Target, a DUF2258 domain-containing protein from the TACK group: MPVQRFSLSLTCKGAIFKAKRWFYATFYSRASDNVKELNKKAWAEFSRKIIEQVNSRGAADKPARLAIEYEVGPNQEFKPISAHVEVFEMKSIDSFKVPAPGVEPEEKAKLTAELEALIRKAKESGLSLEELLKQLRTS

Starting nanobody, numbered sequentially along the chain: QVQLQESGGGLVQPGGSLRLSCAASGSVPIIDKMGWYRQAPGKQRELVAAIKDDGDTNYADSVKGRFTISRDNAKNTVYLQMNSLKPEDTAVYYCTATDFLVDDTYWGQGTQVTVSS

Predicted structure:
């Protein structure tokens, strides 16, 4: 009994789309004209049932992996038997920033801005930056 | 089978407004994209606007800023708000819907929009 397995997709809709592409490549583009319309009808009815079940379970936007069990008729008819829909939860397990080369970290830029503001205040108040630094060094 | 029913066409003066509606009926819960095309006499049918089920929109350059497409997924209905209408907007406007599961596009019968003083 043939089984077509598809890789993990970020949504059940995406998983069904991969299966749609496989169906058209396997059972439509290479089929005779009378068989391709029969196969399209079989696919439409089958895939509708899959998406209705996915929706009723509230799973449409969740990551999923699909497998389709099927048979092939003597005239290359597509005969679906079952779909196995494996549904997952996505959980963020880490979050961090990577600055581009030469870009200062946000913390350093903030400290630099605060220092510049203090220096400006000192100049406006008549304090010498050189004298202030000298005082900090003798502490 | 999906059937598309347009409404809201008619005669309007330049600078006026119209709102087109298109409702899909039949076996419809699996519509991916809906949209509007138009065809003026002696011209090729051209895209006016399209909207996906997630709300992503696309407009022809000639209508940007004047036309707004919107969609009610619960009613499987698409709307086209047409403002600042010009005589060159005169055409038959066709509703379209694209099936998500099969490679089929459905077309309405069209509604006439005439912009004339």
């Amino acid at each position: 009994m043939p089984v077509q397995r598809f890789s993990l997709s970020l949504t059940c809709k995406g998983a069904i789309f991969k299966a749609k592409r496989w169906f058209y490549a396997t059972f439509y583009s290479r089929a005779s004209d009378n068989v391709k319309e029969l196969n399209k009808k079989a696919w439409a009815e089958f895939s509708r049932k899959i998406i209705e079940q996915v929706n009723s379970r509230g799973a449409a936007d969740k990551p999923a992996r699909l497998a389709i069990e099927y048979e092939v008729g003597p005239n290359q008819e597509f005969k679906p038997i079952s779909a196995h829909v494996e549904v997952f939860e996505m959980k963020s397990i880490d979050s961090f920033k990577v600055p581009a080369p030469g870009v200062e970290p946000e913390e350093k830029a903030k400290l630099t801005a605060e220092l510049e503001a203090l220096i400006r205040k000192a100049k406006e108040s008549g304090l010498s930056l050189e004298e202030l630094l000298k005082q900090l060094r003798t502490s | 089978q999906v059937q598309l029913q347009e409404s809201g066409g008619g005669l309007v003066q330049p600078g006026g407004s119209l709102r087109l509606s298109c409702a899909a009926s039949g076996s419809v819960p699996i519509i991916d994209k809906m949209g509007w095309y138009r065809q003026a006499p002696g011209k090729q049918r051209e895209l006016v606007a399209a909207i996906k089920d997630d709300g992503d929109t696309n407009y022809a350059d000639s209508v940007k800023g004047r036309f707004t497409i919107s969609r009610d997924n619960a009613k499987n209905t698409v709307y086209l708000q047409m403002n600042s209408l010009k005589p060159e907007d005169t055409a038959v406007y066709y509703c379209t819907a694209t099936d998500f599961l099969v490679d089929d596009t459905y077309w309405g019968q069209g509604t006439q929009v005439t912009v004339s003083s």

All structures and binding changes were computed predictions, not laboratory measurements.

## Variant 1

Replacing binder residues S27→E in CDR1 and L101→Q and D104→W in CDR3 was predicted to diminish binding sharply against the baseline, the starting design. S27 had no stable contact, but L101 had packed against target S47 and R48, and D104 had formed a salt bridge with target K40. No reliable pose emerged, possibly because nonpolar packing and a charge pair were removed together.

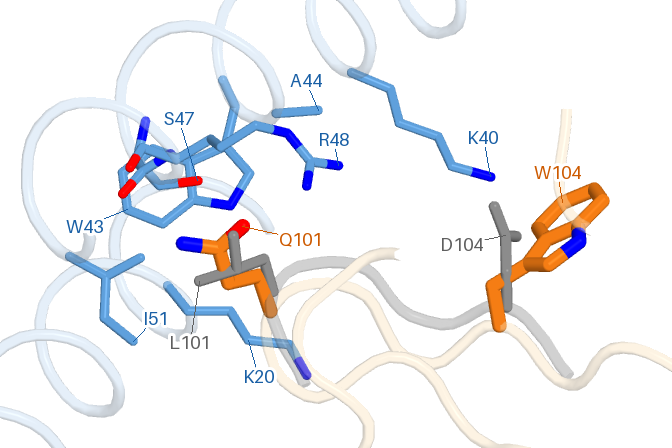
L101→Q and D104→W laid onto the baseline pose near target K40, S47 and R48, with old side chains gray, new ones orange and target residues blue. Only one of the repeated predictions is pictured each time, with dashes for its possible hydrogen bonds; the description keeps to bonds found in a majority of the models.

## Variant 2

V102→F in CDR3 was expected to reduce affinity greatly. The valine had rested against target K40 and A44, whereas the phenylalanine variant could not be placed with confidence. The site probably lacked room for an aromatic ring.

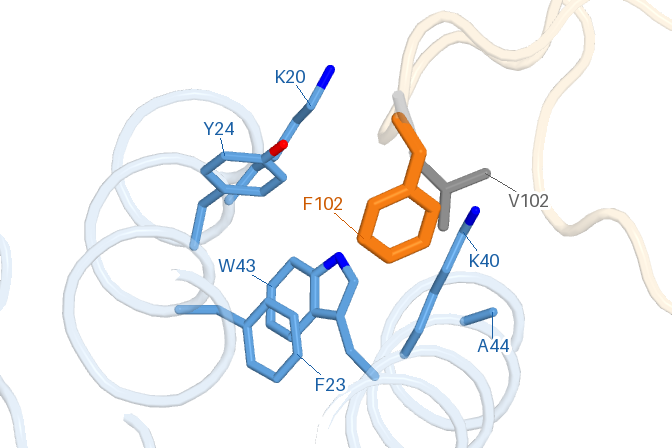
V102→F near target Y24, K40 and A44.

## Variant 3

The CDR3 combination D99→W, L101→I and V102→Y was far inferior by the score. D99 had made no lasting contact, while the other two positions had lain along target K40, A44, S47 and R48. The pose became uncertain, consistent with crowding by another ring at 102, although that replacement was not isolated.

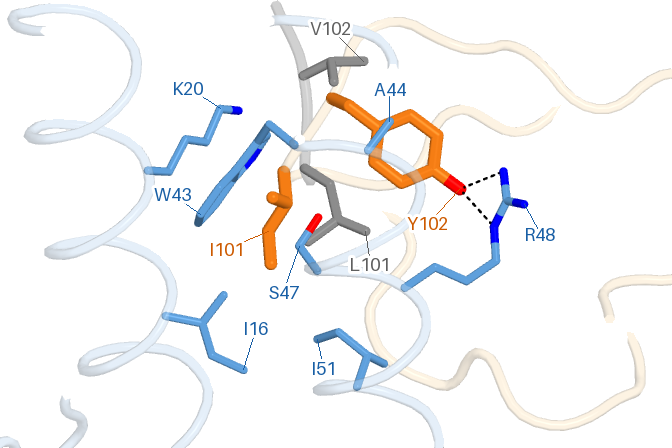
L101→I and V102→Y near target A44, S47 and R48.

## Variant 4

I30→S in CDR1 was predicted to diminish binding. The isoleucine had packed on target I51, and no dependable pose remained without it. In this background, a small polar side chain apparently could not make up for that hydrophobic contact.

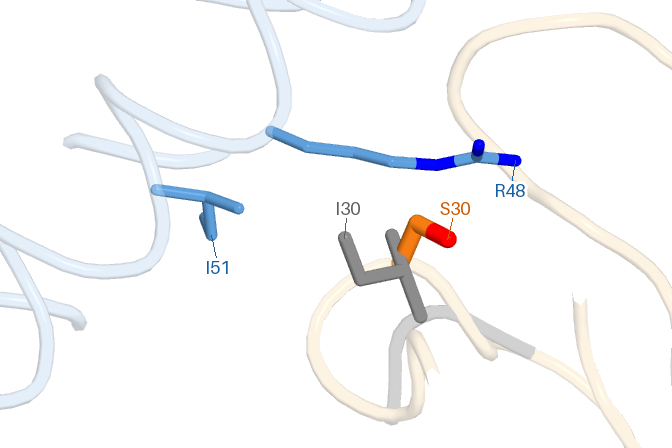
I30→S near target R48 and I51.

## Variant 5

With V28→T in CDR1, predicted affinity was essentially unchanged. The valine had no consistent contact and the similarly sized threonine only grazed target R48. The starting design remained the baseline.

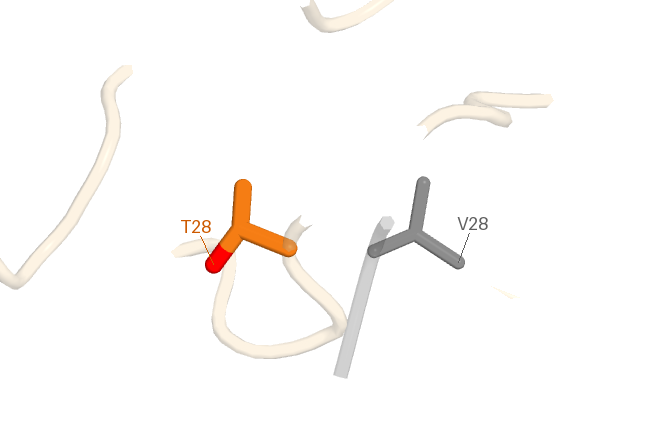
V28→T, with no target residue close enough to be drawn.

## Variant 6

D53→E in CDR2, with F100→E, V102→D and D103→F in CDR3, was expected to reduce affinity severely. Binder D53 and D103 had paired with target K13 and K20, F100 had packed on target K13, F17 and I51, and V102 on target K40 and A44. No credible pose was found, plausibly because acids occupied two nonpolar packing sites while a salt bridge was removed.

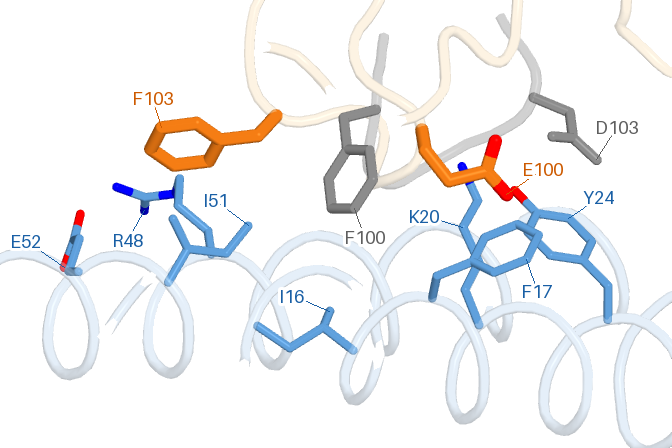
F100→E and D103→F near target F17, K20, Y24 and I51.

## Variant 7

S27→L, I30→S, F100→W and V102→T were together predicted to boost binding, and became the new baseline. The larger ring of W100 kept the phenylalanine's contacts and also reached target I16. T102 retained valine's shape and packing, adding a backbone hydrogen bond to target Y24. S30, unfavorable alone, now hydrogen-bonded to target R48, while L27 made no stable contact.

Elsewhere, binder V28 packed on target R48, P29 packed on target E52, and D99 formed a salt bridge with target R48. Binder D53 lost its bridge to target K13, and D103 its contacts with target Y24. The loops appeared to have resettled, and no single replacement could be credited.

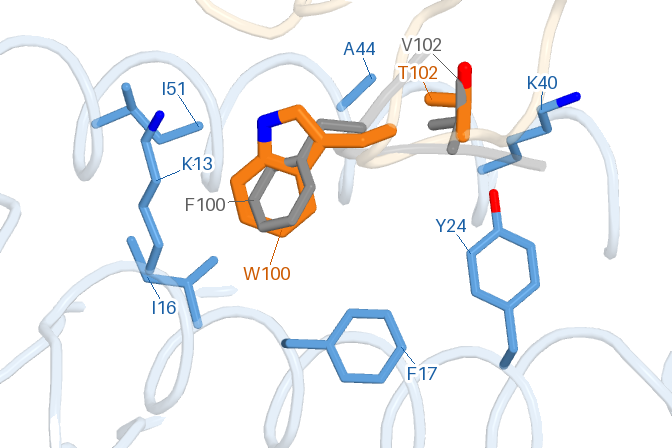
F100→W and V102→T near target I16, F17, Y24, K40 and A44.

## Variant 8

D103→N was inferior to the new baseline by the score. The salt bridge to target K20 became a neutral hydrogen bond. Because the two side chains are nearly the same shape, the lost charge was the likely cause.

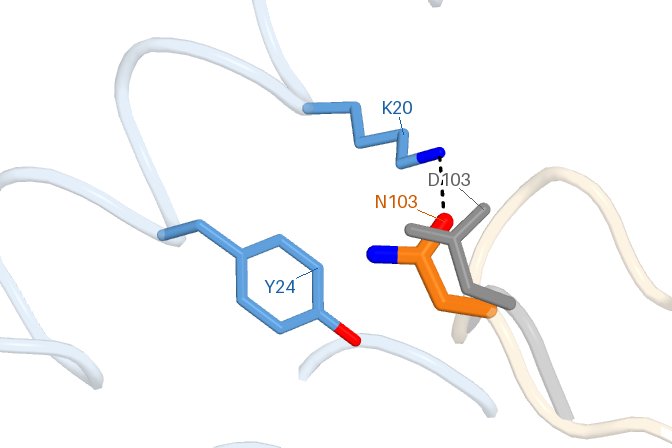
D103→N beside target K20 and Y24.

## Variant 9

L101→V was expected to enhance affinity and was carried forward. Valine kept the backbone hydrogen bond to target W43 and the packing on S47, but gave up leucine's contacts with target R48 and I51. Fewer contacts did not explain the gain, though a shorter side chain may have let the loop sit more comfortably.

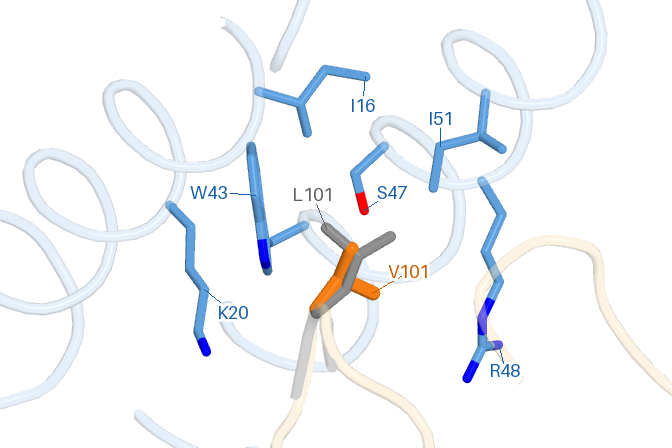
L101→V near target W43, S47, R48 and I51.

## Variant 10

Predicted binding was greatly diminished by P29→H, S30→D, D99→F and T102→S, and the pose became unreliable. Binder P29 had packed on target I51 and E52, S30 and D99 had both engaged target R48, and T102 had packed on target K40 and A44. Losing the D99 charge or the rigid proline could each have contributed.

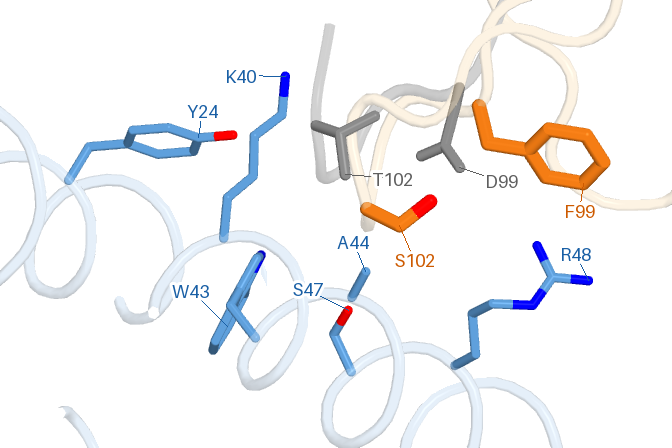
T102→S and D99→F near target K40, A44 and R48.

## Variant 11

V28→T, S30→V, W100→F and V101→L gave a design far inferior by the score. Target R48 lost its contacts with binder positions 28 and 30, and F100 fell short of target I16 and I51. V30 and L101 packed on target I51 as binder P29 left it, L101 also reached target R48, and binder D53 regained target K13. These gains apparently did not offset the smaller ring and the CDR1 losses.

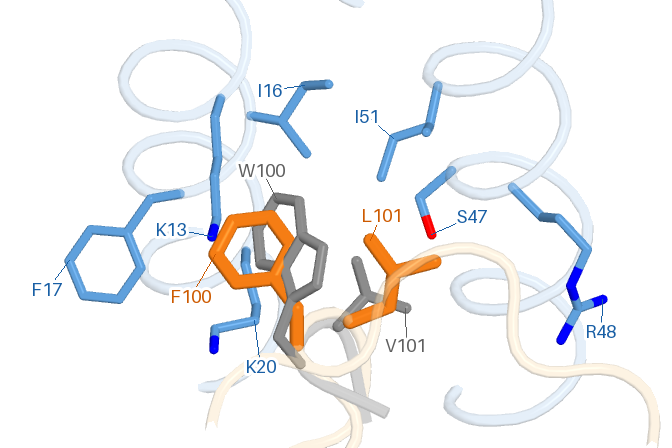
V101→L and W100→F near target I16, F17, R48 and I51.

## Variant 12

V28→L in CDR1, D54→N in CDR2 and T98→E in CDR3 were superior by the score and entered the baseline. L28 packed on target R48 as valine had, and positions 54 and 98 had no stable contact before or after. Leucine may have covered the arginine's aliphatic stem better, but the contacts left the gain unexplained.

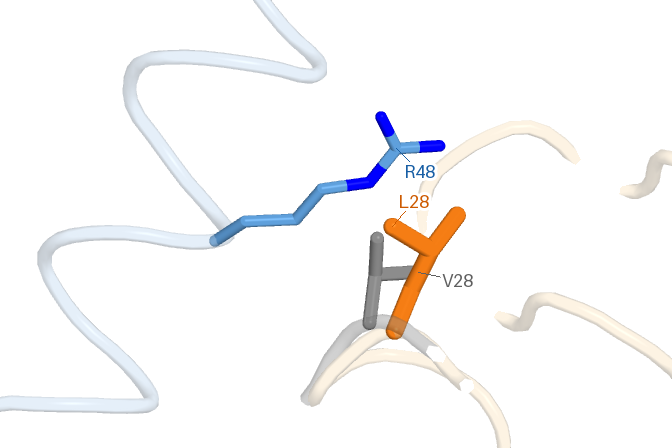
V28→L beside target R48.

## Variant 13

A large reduction in affinity was expected from S30→R, D32→S, D103→N and D104→L. The three binder aspartates had formed salt bridges with target K13, K20 and K40, respectively, and S30 had bonded to target R48. No trustworthy pose remained, as would be expected if stripping acids and adding an arginine spoiled the match to this basic surface.

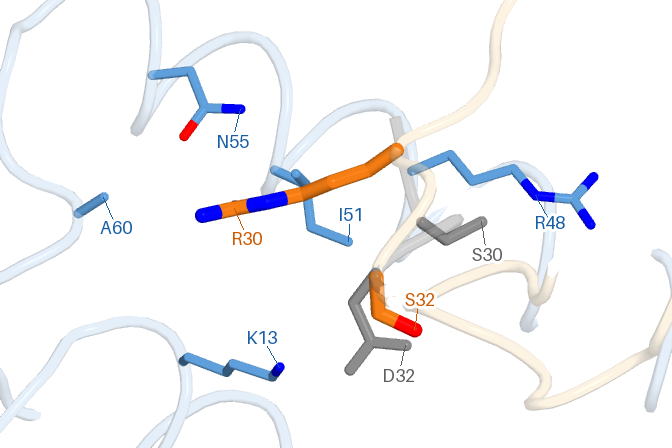
S30→R and D32→S laid onto the baseline pose near target K13, R48 and I51.

## Variant 14

L28→I, S30→D and V101→L were predicted to diminish binding substantially, leaving the placement uncertain. Binder L28 and S30 had contacted target R48, and V101 had packed on target S47 with backbone bonds to Y24 and W43. An aspartate might in principle pair with the arginine, but no such benefit appeared in this combination.

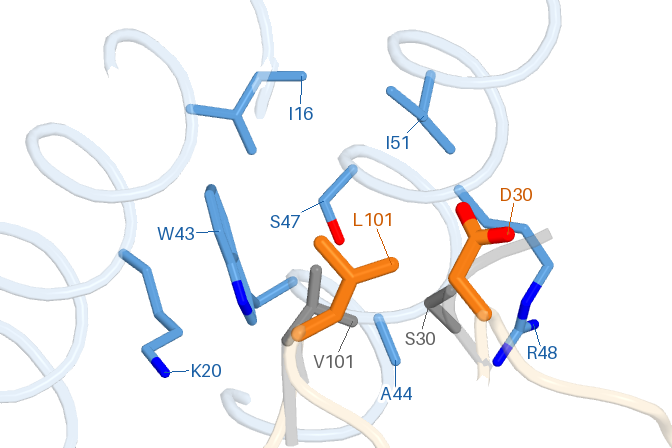
V101→L and S30→D near target W43, S47 and R48.

## Variant 15

By the score, P29→L, S30→I and V101→L were far inferior. Where the proline had packed on target R48, I51 and E52, L29 touched target N55 instead. I30 lost the hydrogen bond to target R48 and only brushed I51, and L101 lacked the backbone bond to target Y24. Binder L28 and D32 also lost target R48 and K13, suggesting that CDR1 had shifted.

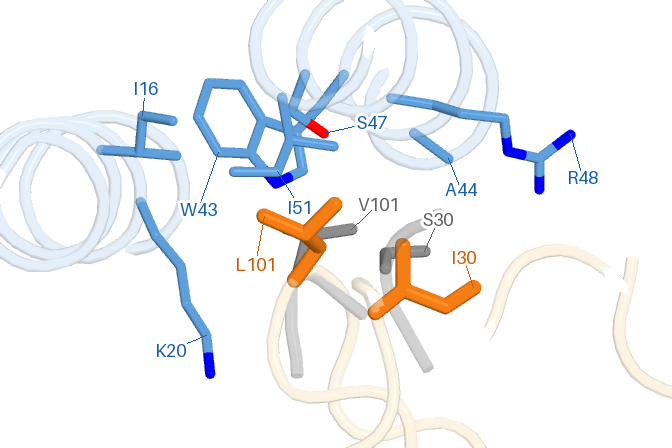
V101→L and S30→I near target S47, R48 and I51.

## Variant 16

L28→I, W100→L, V101→L and T102→V were expected to reduce affinity markedly, and yielded no convincing pose. Leucine probably could not span target K13, I16, F17 and I51 as binder W100 had. However, the accompanying changes, including reversal of the favorable valine at 101, prevented attribution.

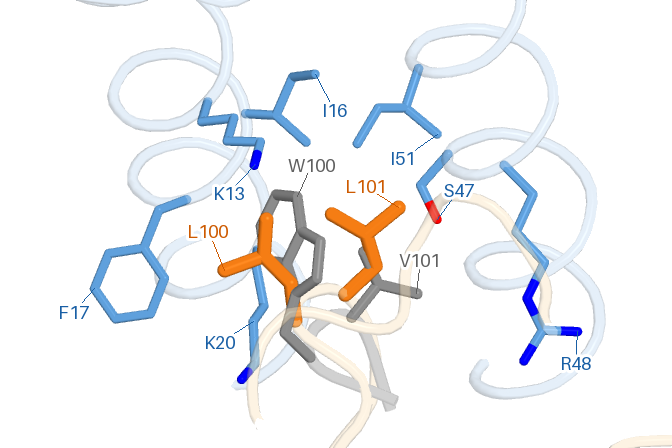
V101→L and W100→L near target I16, F17, S47 and I51.

## Variant 17

V101→R alone was predicted to diminish binding drastically. The valine had fitted against target S47, with its backbone bonded to Y24 and W43, whereas the arginine variant had no well-defined pose. A long, positive side chain was probably ill suited to a confined site near target K20 and R48.

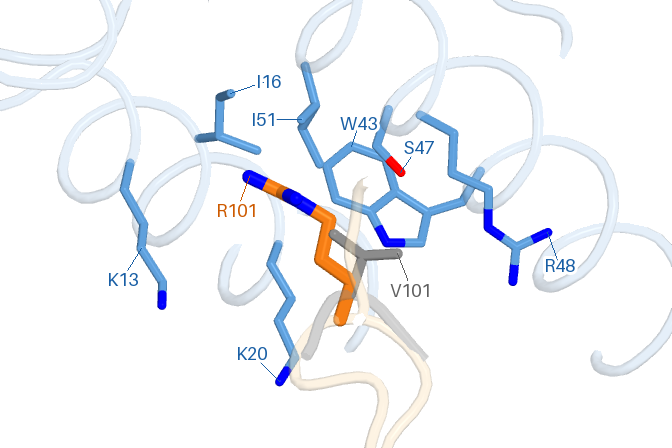
V101→R laid onto the baseline pose near target K20, W43, S47 and R48.

## Final design

Variant 12 was the best overall, far superior to the start by the score and with a confidently predicted interface. It carried S27→L, V28→L, I30→S, D54→N, T98→E, F100→W, L101→V and V102→T.

Final sequence: QVQLQESGGGLVQPGGSLRLSCAASGLLPSIDKMGWYRQAPGKQRELVAAIKDNGDTNYADSVKGRFTISRDNAKNTVYLQMNSLKPEDTAVYYCTAEDWVTDDTYWGQGTQVTVSS

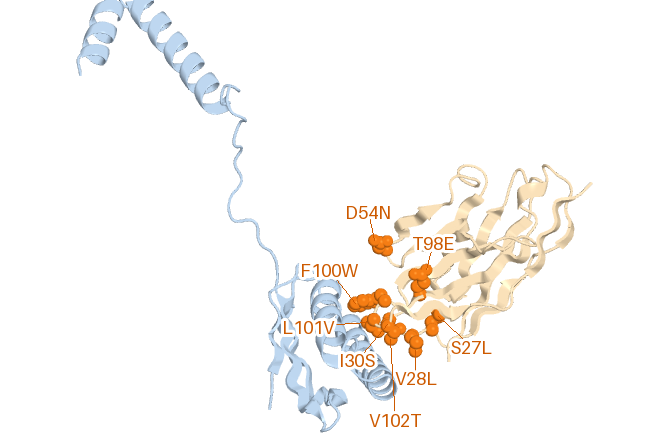
The final complex, with the target pale blue, the binder pale orange and side chains that differ from the start as orange spheres.

## What the predictions favored

The predictions favored a compact CDR3 core surrounded by acids on this basic, helical surface. Binder position 100 suited a large aromatic, with tryptophan covering target K13, I16, F17 and I51, although it was never tested alone. Positions 101 and 102 suited small branched side chains, valine and threonine, which packed on target S47, K40 and A44 while their backbone bonded to target Y24 and W43.

Binder D32, D99, D103 and D104 paired with target K13, R48, K20 and K40, respectively, with the most direct evidence for charge at 103. In CDR1, L28, P29 and S30 gathered around target R48, the proline also covering I51 and E52, but serine was favored only alongside other replacements.

The predictions argued against an aromatic ring at binder position 102, arginine or a return to leucine at 101, and neutralizing D103. Shrinking W100, replacing P29 and removing the other interface aspartates also fared poorly, though only in combination with other changes.